# A minibinder on a basic surface of deoxyribonuclease I

A surface rich in lysine and arginine, interrupted by aromatic and aliphatic side chains, poses a mixed chemical problem. A partner must cover the nonpolar groups while compensating any charges that it withdraws from water. Deoxyribonuclease I from Buchnera aphidicola presented such a site to a helical minibinder of 65 residues.

Target sequence: MNIFKKKYIYIICTFFLFYSSQIYANTFHQNNFYQAKLWAIKIHKNAPGSFYCGCTINWNEKKGIPNLNSCHYNIRKNKNRAQRIEWDHVVPAWEFGHNKICWKKGGRKYCEHDDQLFKKIESDLHNIQPVIGEINGDRSNFSFNELQFENYQYGNCTVKIDFKKKQIEPTNETKGIIARTYFYMINQYHITISESQMQLFTKWDKENPVSCWECEREALIYQVQHIHNDYVKKNCEKKNFHYVSNETEK

Starting binder: VTPKELLEKIKQTTDAEEAAKLVEELERLMAENGLDPESDDYNEDGDTIDDRIMAVFFRLEKAAQ

All structures and outcomes here were computed, so each verdict came from a prediction and not from a measurement. Every candidate was made from the best design so far, the running best, and compared with it.

## 1. E24Y

Glu24, on the binder's second helix, lay against target His113 and formed a salt bridge with target Lys119. E24Y probably improved binding in the model, and this candidate became the running best.

Tyr24 kept the histidine contact but gave up the salt bridge, and binder Arg28 parted from the same histidine. An aromatic ring may have covered this patch better than a carboxylate, though the contacts alone did not explain the gain.

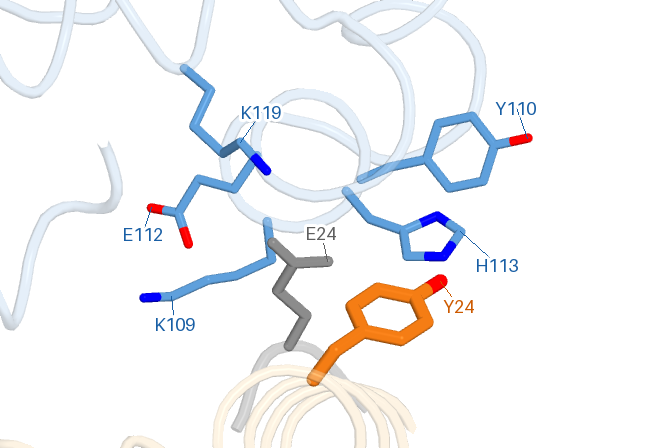
E24Y, with the old side chain in gray, the new one in orange, and target Lys109, Tyr110, Glu112, His113 and Lys119 in blue. Each close-up shows one of several predicted models, with close polar atoms joined by dashes; the text counts only contacts that most of the models share.

## 2. S39D

Binder Ser39 sat in a loop and had no lasting contact with the target. Applied to the running best, S39D was predicted to be binding-neutral, and it was not kept.

Asp39 found no partner either, although binder Glu38 came against target Glu86. An unpaired negative charge apparently added little, even near a basic surface.

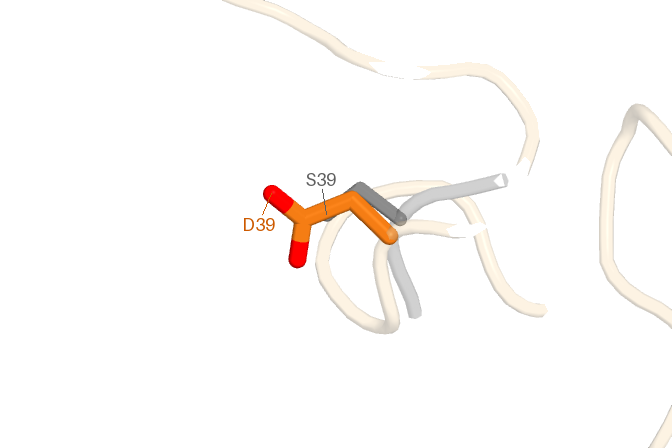
S39D, with no target residue near enough to be drawn.

## 3. E61F

Glu61, on the binder's third helix, formed a salt bridge with target Lys42. Predicted affinity after E61F stood below that of the running best.

Phe61 nestled among target Phe28, Leu38, Trp39 and Lys42, but the salt bridge was gone, as were the links from binder Asp40 and Gly46 to target Arg84 and Lys63. The added packing seemingly did not repay these polar losses.

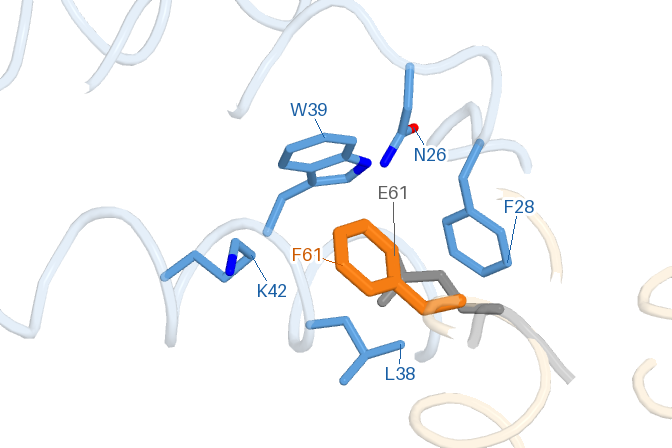
E61F beside target Phe28, Leu38, Trp39 and Lys42.

## 4. E38N and I53P

Binder Glu38, in the loop, made a backbone hydrogen bond to target Arg84 and lay near the like charge of target Glu86. Binder Ile53, on the third helix, rested on target Tyr34. With E38N and I53P, binding was expected to decrease sharply relative to the running best.

The binder could not be placed reliably. Proline lacks the amide hydrogen that a helix needs and was the likelier culprit, but neither change was tried alone.

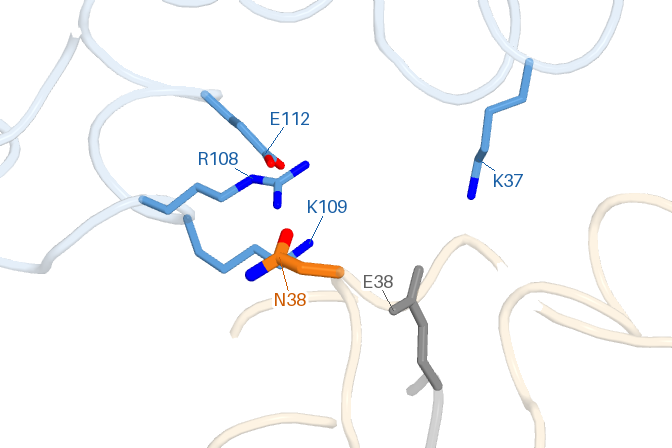
E38N laid onto the earlier design's pose, near target Lys37, Arg108, Lys109 and Glu112.

## 5. E27A and T48V

Binder Glu27, on the second helix, lay against target Tyr34 and Lys109, hydrogen-bonding to the first and pairing with the charge of the second. Binder Thr48, in the loop, grazed target Arg84. E27A with T48V probably impaired binding, and the predicted loss was large.

Ala27 retained only packing against target Lys109, while Val48 remained peripheral. Losing the glutamate's polar bonds plausibly outweighed any relief of repulsion from nearby target Glu112, though the valine may have contributed.

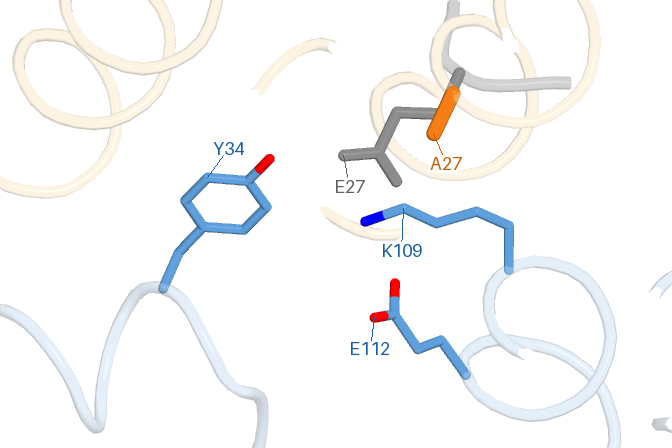
E27A facing target Tyr34, Lys109 and Glu112.

## 6. V23G and D50E

Binder Val23, on the second helix, touched target Tyr34. Binder Asp50, on the third, hydrogen-bonded to that tyrosine and paired with target Lys37. Applied together, V23G and D50E favored binding in the model, and both joined E24Y in the running best.

Gly23 made a backbone hydrogen bond to target Tyr34, while Glu50 kept only the salt bridge. Binder Tyr24 now reached target Asn32 and hydrogen-bonded to the backbone of target Phe33, although some loop contacts lapsed. Removing the valine may have let the helix settle closer, but the credit belonged to the pair.

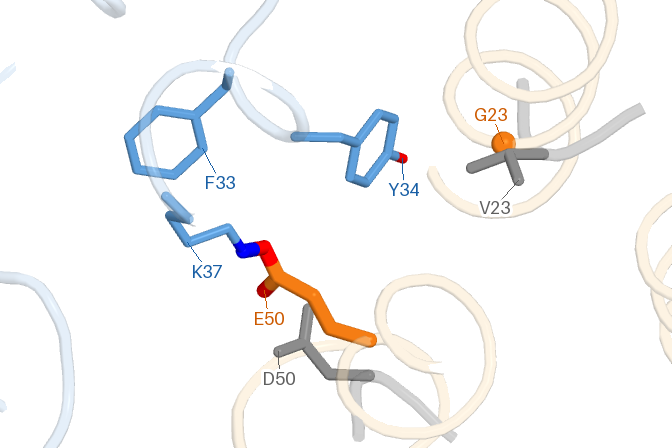
V23G and D50E around target Phe33, Tyr34 and Lys37.

## 7. E61F

In the new running best, binder Glu61 touched target Leu38 as well as pairing with target Lys42. Computed affinity after E61F stood far below that of the running best.

No dependable arrangement of the complex emerged. Together with candidate 3, this suggested that the charge pair helped to locate the third helix.

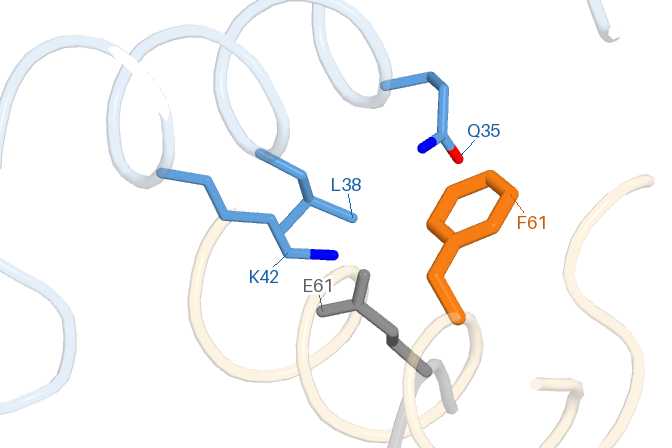
E61F superimposed on the earlier design's pose, near target Gln35, Leu38 and Lys42.

## 8. E27I and D51Y

Binder Glu27 still bridged target Tyr34 and Lys109, and binder Asp51, on the third helix, paired with target Arg84. Once E27I and D51Y were introduced, binding was expected to fall steeply.

Ile27 merely leaned on target Lys109. Tyr51 lay against target Lys63 and Arg84 and hydrogen-bonded to the backbone of target Ile85. Both changes traded ion pairs for packing, probably a poor exchange on this cationic surface.

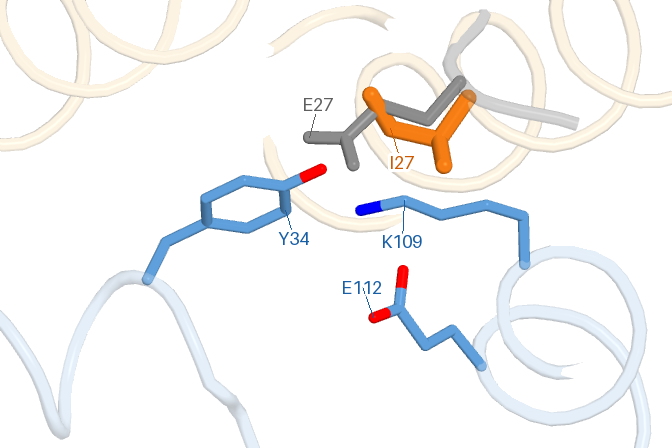
E27I beside target Tyr34, Lys109 and Glu112.

## 9. A55D

Binder Ala55, on the third helix, scarcely reached target Lys62. A55D probably made no difference to binding in the model and was set aside.

Asp55 formed a salt bridge with that lysine, but binder Asp51 lost its bridge to target Arg84. The gain and the loss may have cancelled.

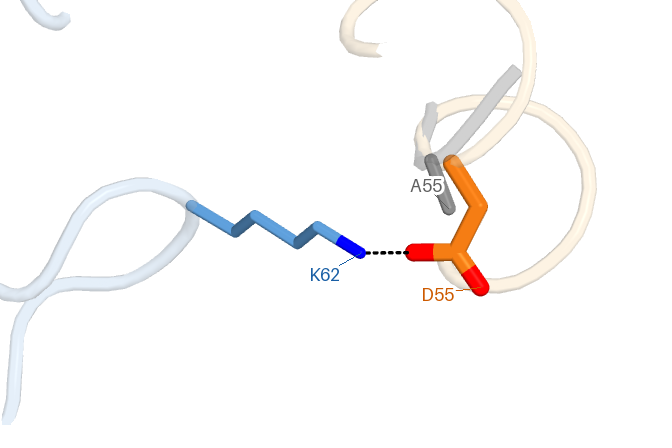
A55D next to target Lys62.

## 10. A20G

Binder Ala20, on the second helix, rested against target Asn32. Applied to the running best, A20G was computed to be neutral for binding, so alanine stayed.

Gly20 only brushed target Asn32 and Tyr34, and binder Asp47 gained a salt bridge to target Lys62. The methyl group appeared to contribute little.

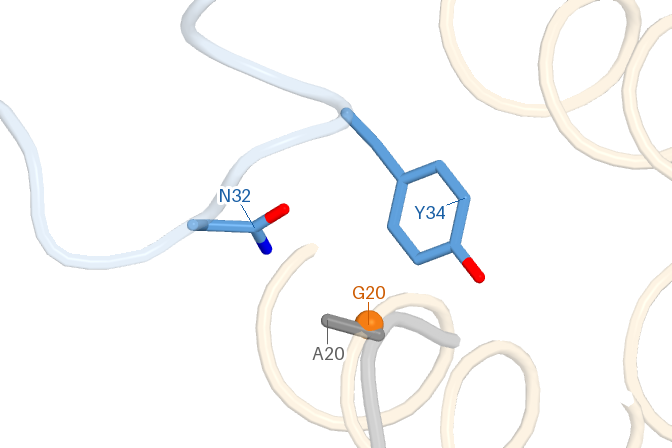
A20G near target Asn32 and Tyr34.

## 11. S39D and E61F

Binder Ser39 now touched target Arg81, while binder Glu61 met target Leu38 and Lys42. Predicted affinity after S39D and E61F stood far below that of the running best.

The binder's position became uncertain. E61F alone had done the same in this background, so it was probably sufficient to explain the loss.

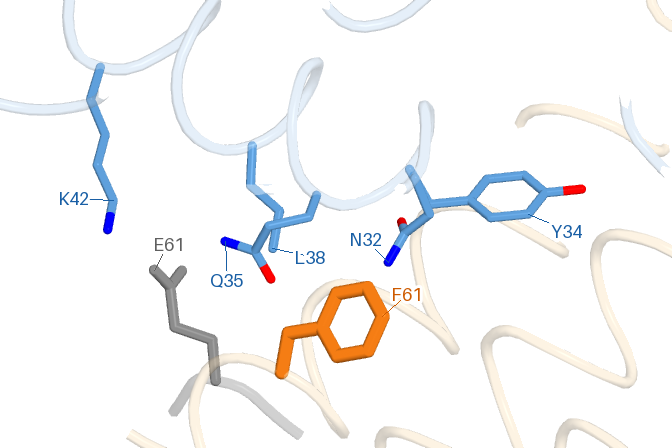
E61F laid onto the earlier design's pose, with target Asn32, Tyr34, Gln35, Leu38 and Lys42.

## 12. R28Y

Binder Arg28, on the second helix, lay across target Tyr110 and His113. With R28Y, binding was expected to stay level with the running best, which was retained.

Tyr28 touched target Lys109 and Tyr110, while binder Glu32 lost its hold on the latter. One way of covering that ring seemed to substitute for another.

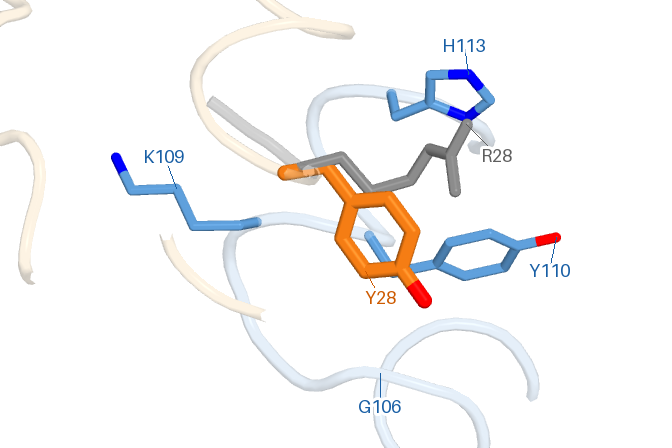
R28Y among target Lys109, Tyr110 and His113.

## 13. F57M

Binder Phe57, on the third helix, covered target Tyr34 and Leu38. F57M probably left modelled binding unchanged and was not adopted.

Met57 kept only the tyrosine contact. Binder Phe58 drew away from target Ile41 and Lys62, while binder Ala20 reached target Tyr34. A flexible nonpolar chain apparently served about as well as a ring.

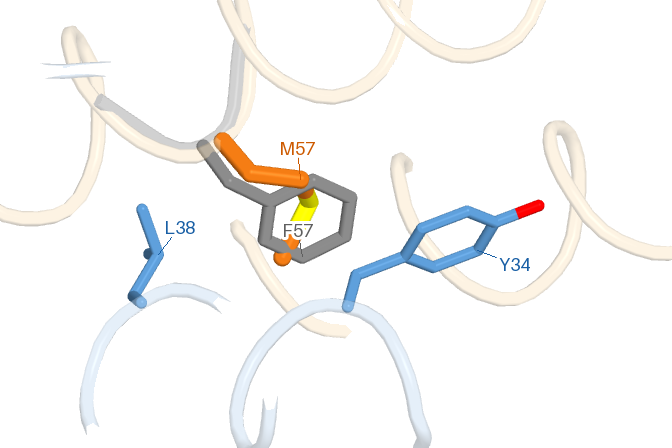
F57M against target Tyr34 and Leu38.

## 14. E32K

Binder Glu32, on the second helix, lay against target Tyr110 and hydrogen-bonded to it. Applied to the running best, E32K was predicted to disfavor binding strongly.

Lys32 found no stable partner, and the binder shifted, losing links to target Asn32, Arg81 and Arg108. The likely causes were the missing hydrogen bond and a positive charge brought toward an already basic region.

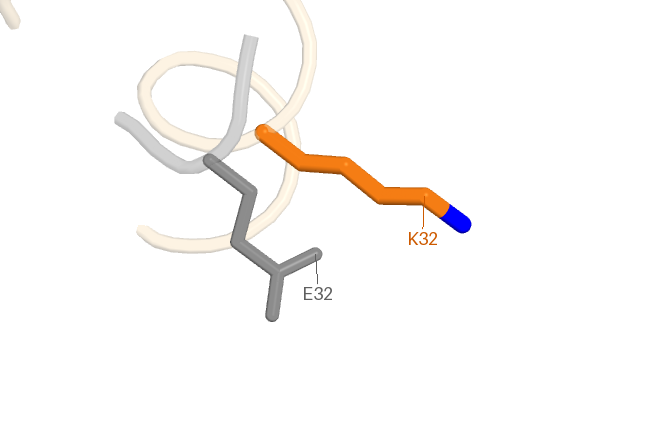
E32K, with the old binder laid onto the new pose and no target residue near enough to be drawn.

## 15. A31I and E50S

Binder Ala31, on the second helix, touched target Lys109, and binder Glu50 paired with target Lys37. Modelled affinity after A31I and E50S stood below that of the running best.

Ile31 reached nothing new, Ser50 lost touch with the target, and several salt bridges rearranged. Both aspartate and glutamate had paired with target Lys37, so the missing charge was a plausible cause, though the bulk of isoleucine could not be excluded.

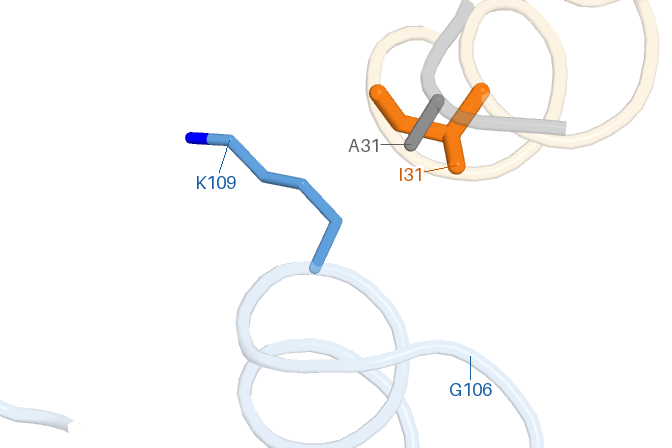
A31I beside target Gly106 and Lys109.

## 16. R28Y and A55D

Binder Arg28 covered target Tyr110 and His113, and binder Ala55 skimmed target Lys62. Once R28Y and A55D were combined, binding was expected to stay level, and the running best remained.

Tyr28 again met target Lys109 and Tyr110, and Asp55 paired with target Lys62. Binder Tyr24 and Glu32 parted from target His113 and Tyr110 respectively, perhaps offsetting those gains.

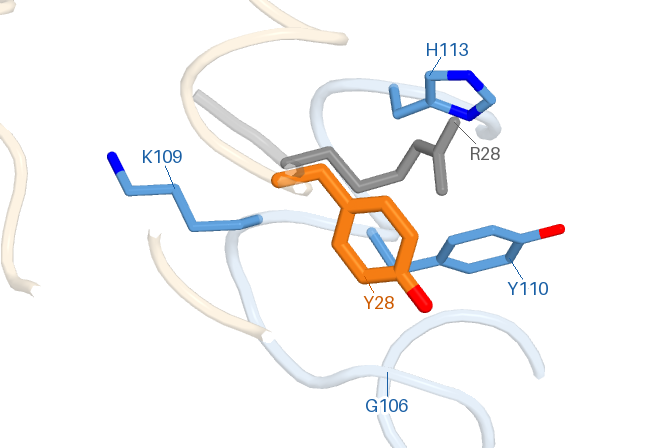
R28Y near target Gly106, Lys109, Tyr110 and His113.

## 17. Y24E and D47S

Binder Tyr24 by now touched target Asn32, Tyr34, Glu112, His113 and Lys119 and hydrogen-bonded to the backbone of target Phe33. Binder Asp47, in the loop, paired with target Lys63. Y24E with D47S probably impaired binding, by a wide computed margin.

Glu24 recovered its salt bridge to target Lys119 but lost most of the ring's contacts, and Ser47 had no partner. This agreed with the preference for tyrosine in candidate 1, although the loop change may have deepened the loss.

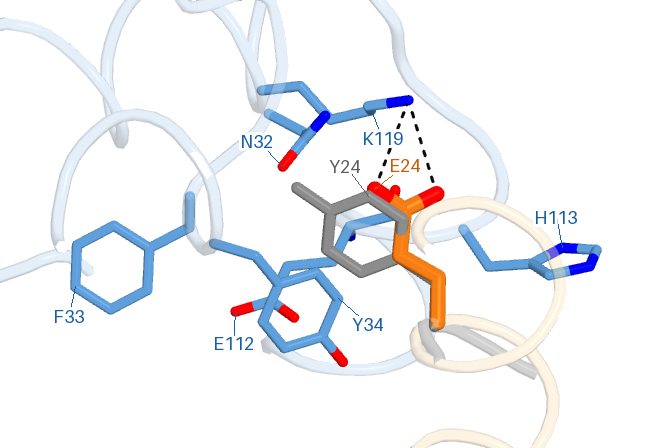
Y24E amid target Asn32, Phe33, Tyr34, Glu112, His113 and Lys119.

## 18. E50Y and I53S

Binder Glu50 paired with target Lys37, and binder Ile53 flanked target Tyr34. Applied to the running best, E50Y and I53S were predicted to disfavor binding greatly.

The modelled complex was too uncertain to show contacts. Removing an ion pair and a nonpolar support together may have unseated the third helix, but their shares could not be separated.

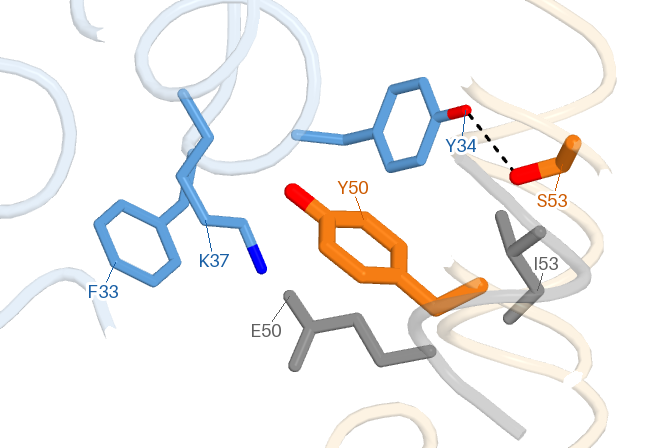
E50Y and I53S laid onto the earlier design's pose, near target Phe33, Tyr34 and Lys37.

## The resulting design and what the site favored

Candidate 6, carrying V23G, E24Y and D50E, was the best overall. It was predicted to bind better than the starting design, with a confidently modelled interface.

Final binder: VTPKELLEKIKQTTDAEEAAKLGYELERLMAENGLDPESDDYNEDGDTIEDRIMAVFFRLEKAAQ

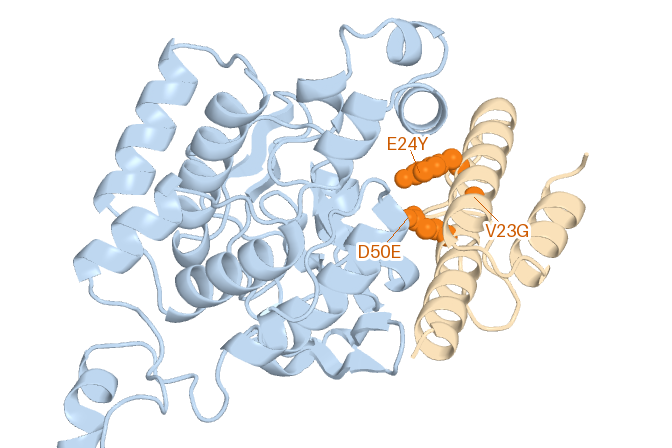
The final complex, with the target in pale blue, the binder in pale orange and side chains that differ from the start as orange spheres.

The predictions favored a binder that enclosed target Tyr34 between two helices. On the binder's second helix, they preferred tyrosine to glutamate at position 24, and Gly23 was favored when introduced with Glu50. On its third, nonpolar Ile53, Met54, Phe57 and Phe58 covered the patch formed by target Tyr34, Leu38 and Ile41, and methionine was tolerated at position 57.

Around this core, they favored acidic side chains with definite partners. The clearest cases were binder Glu61 with target Lys42 and binder Glu32 near target Tyr110, where charge may have mattered more than the hydrogen bond. Paired changes also pointed, less securely, to binder Glu27, Asp47, Glu50 and Asp51, facing target Lys109, Lys63, Lys37 and Arg84 respectively. Extra acids at binder positions 39 and 55 brought no predicted gain.

The predictions argued against exchanging these paired acids for uncharged groups, placing lysine at binder position 32 and, on the evidence of paired changes only, putting proline or serine at binder position 53.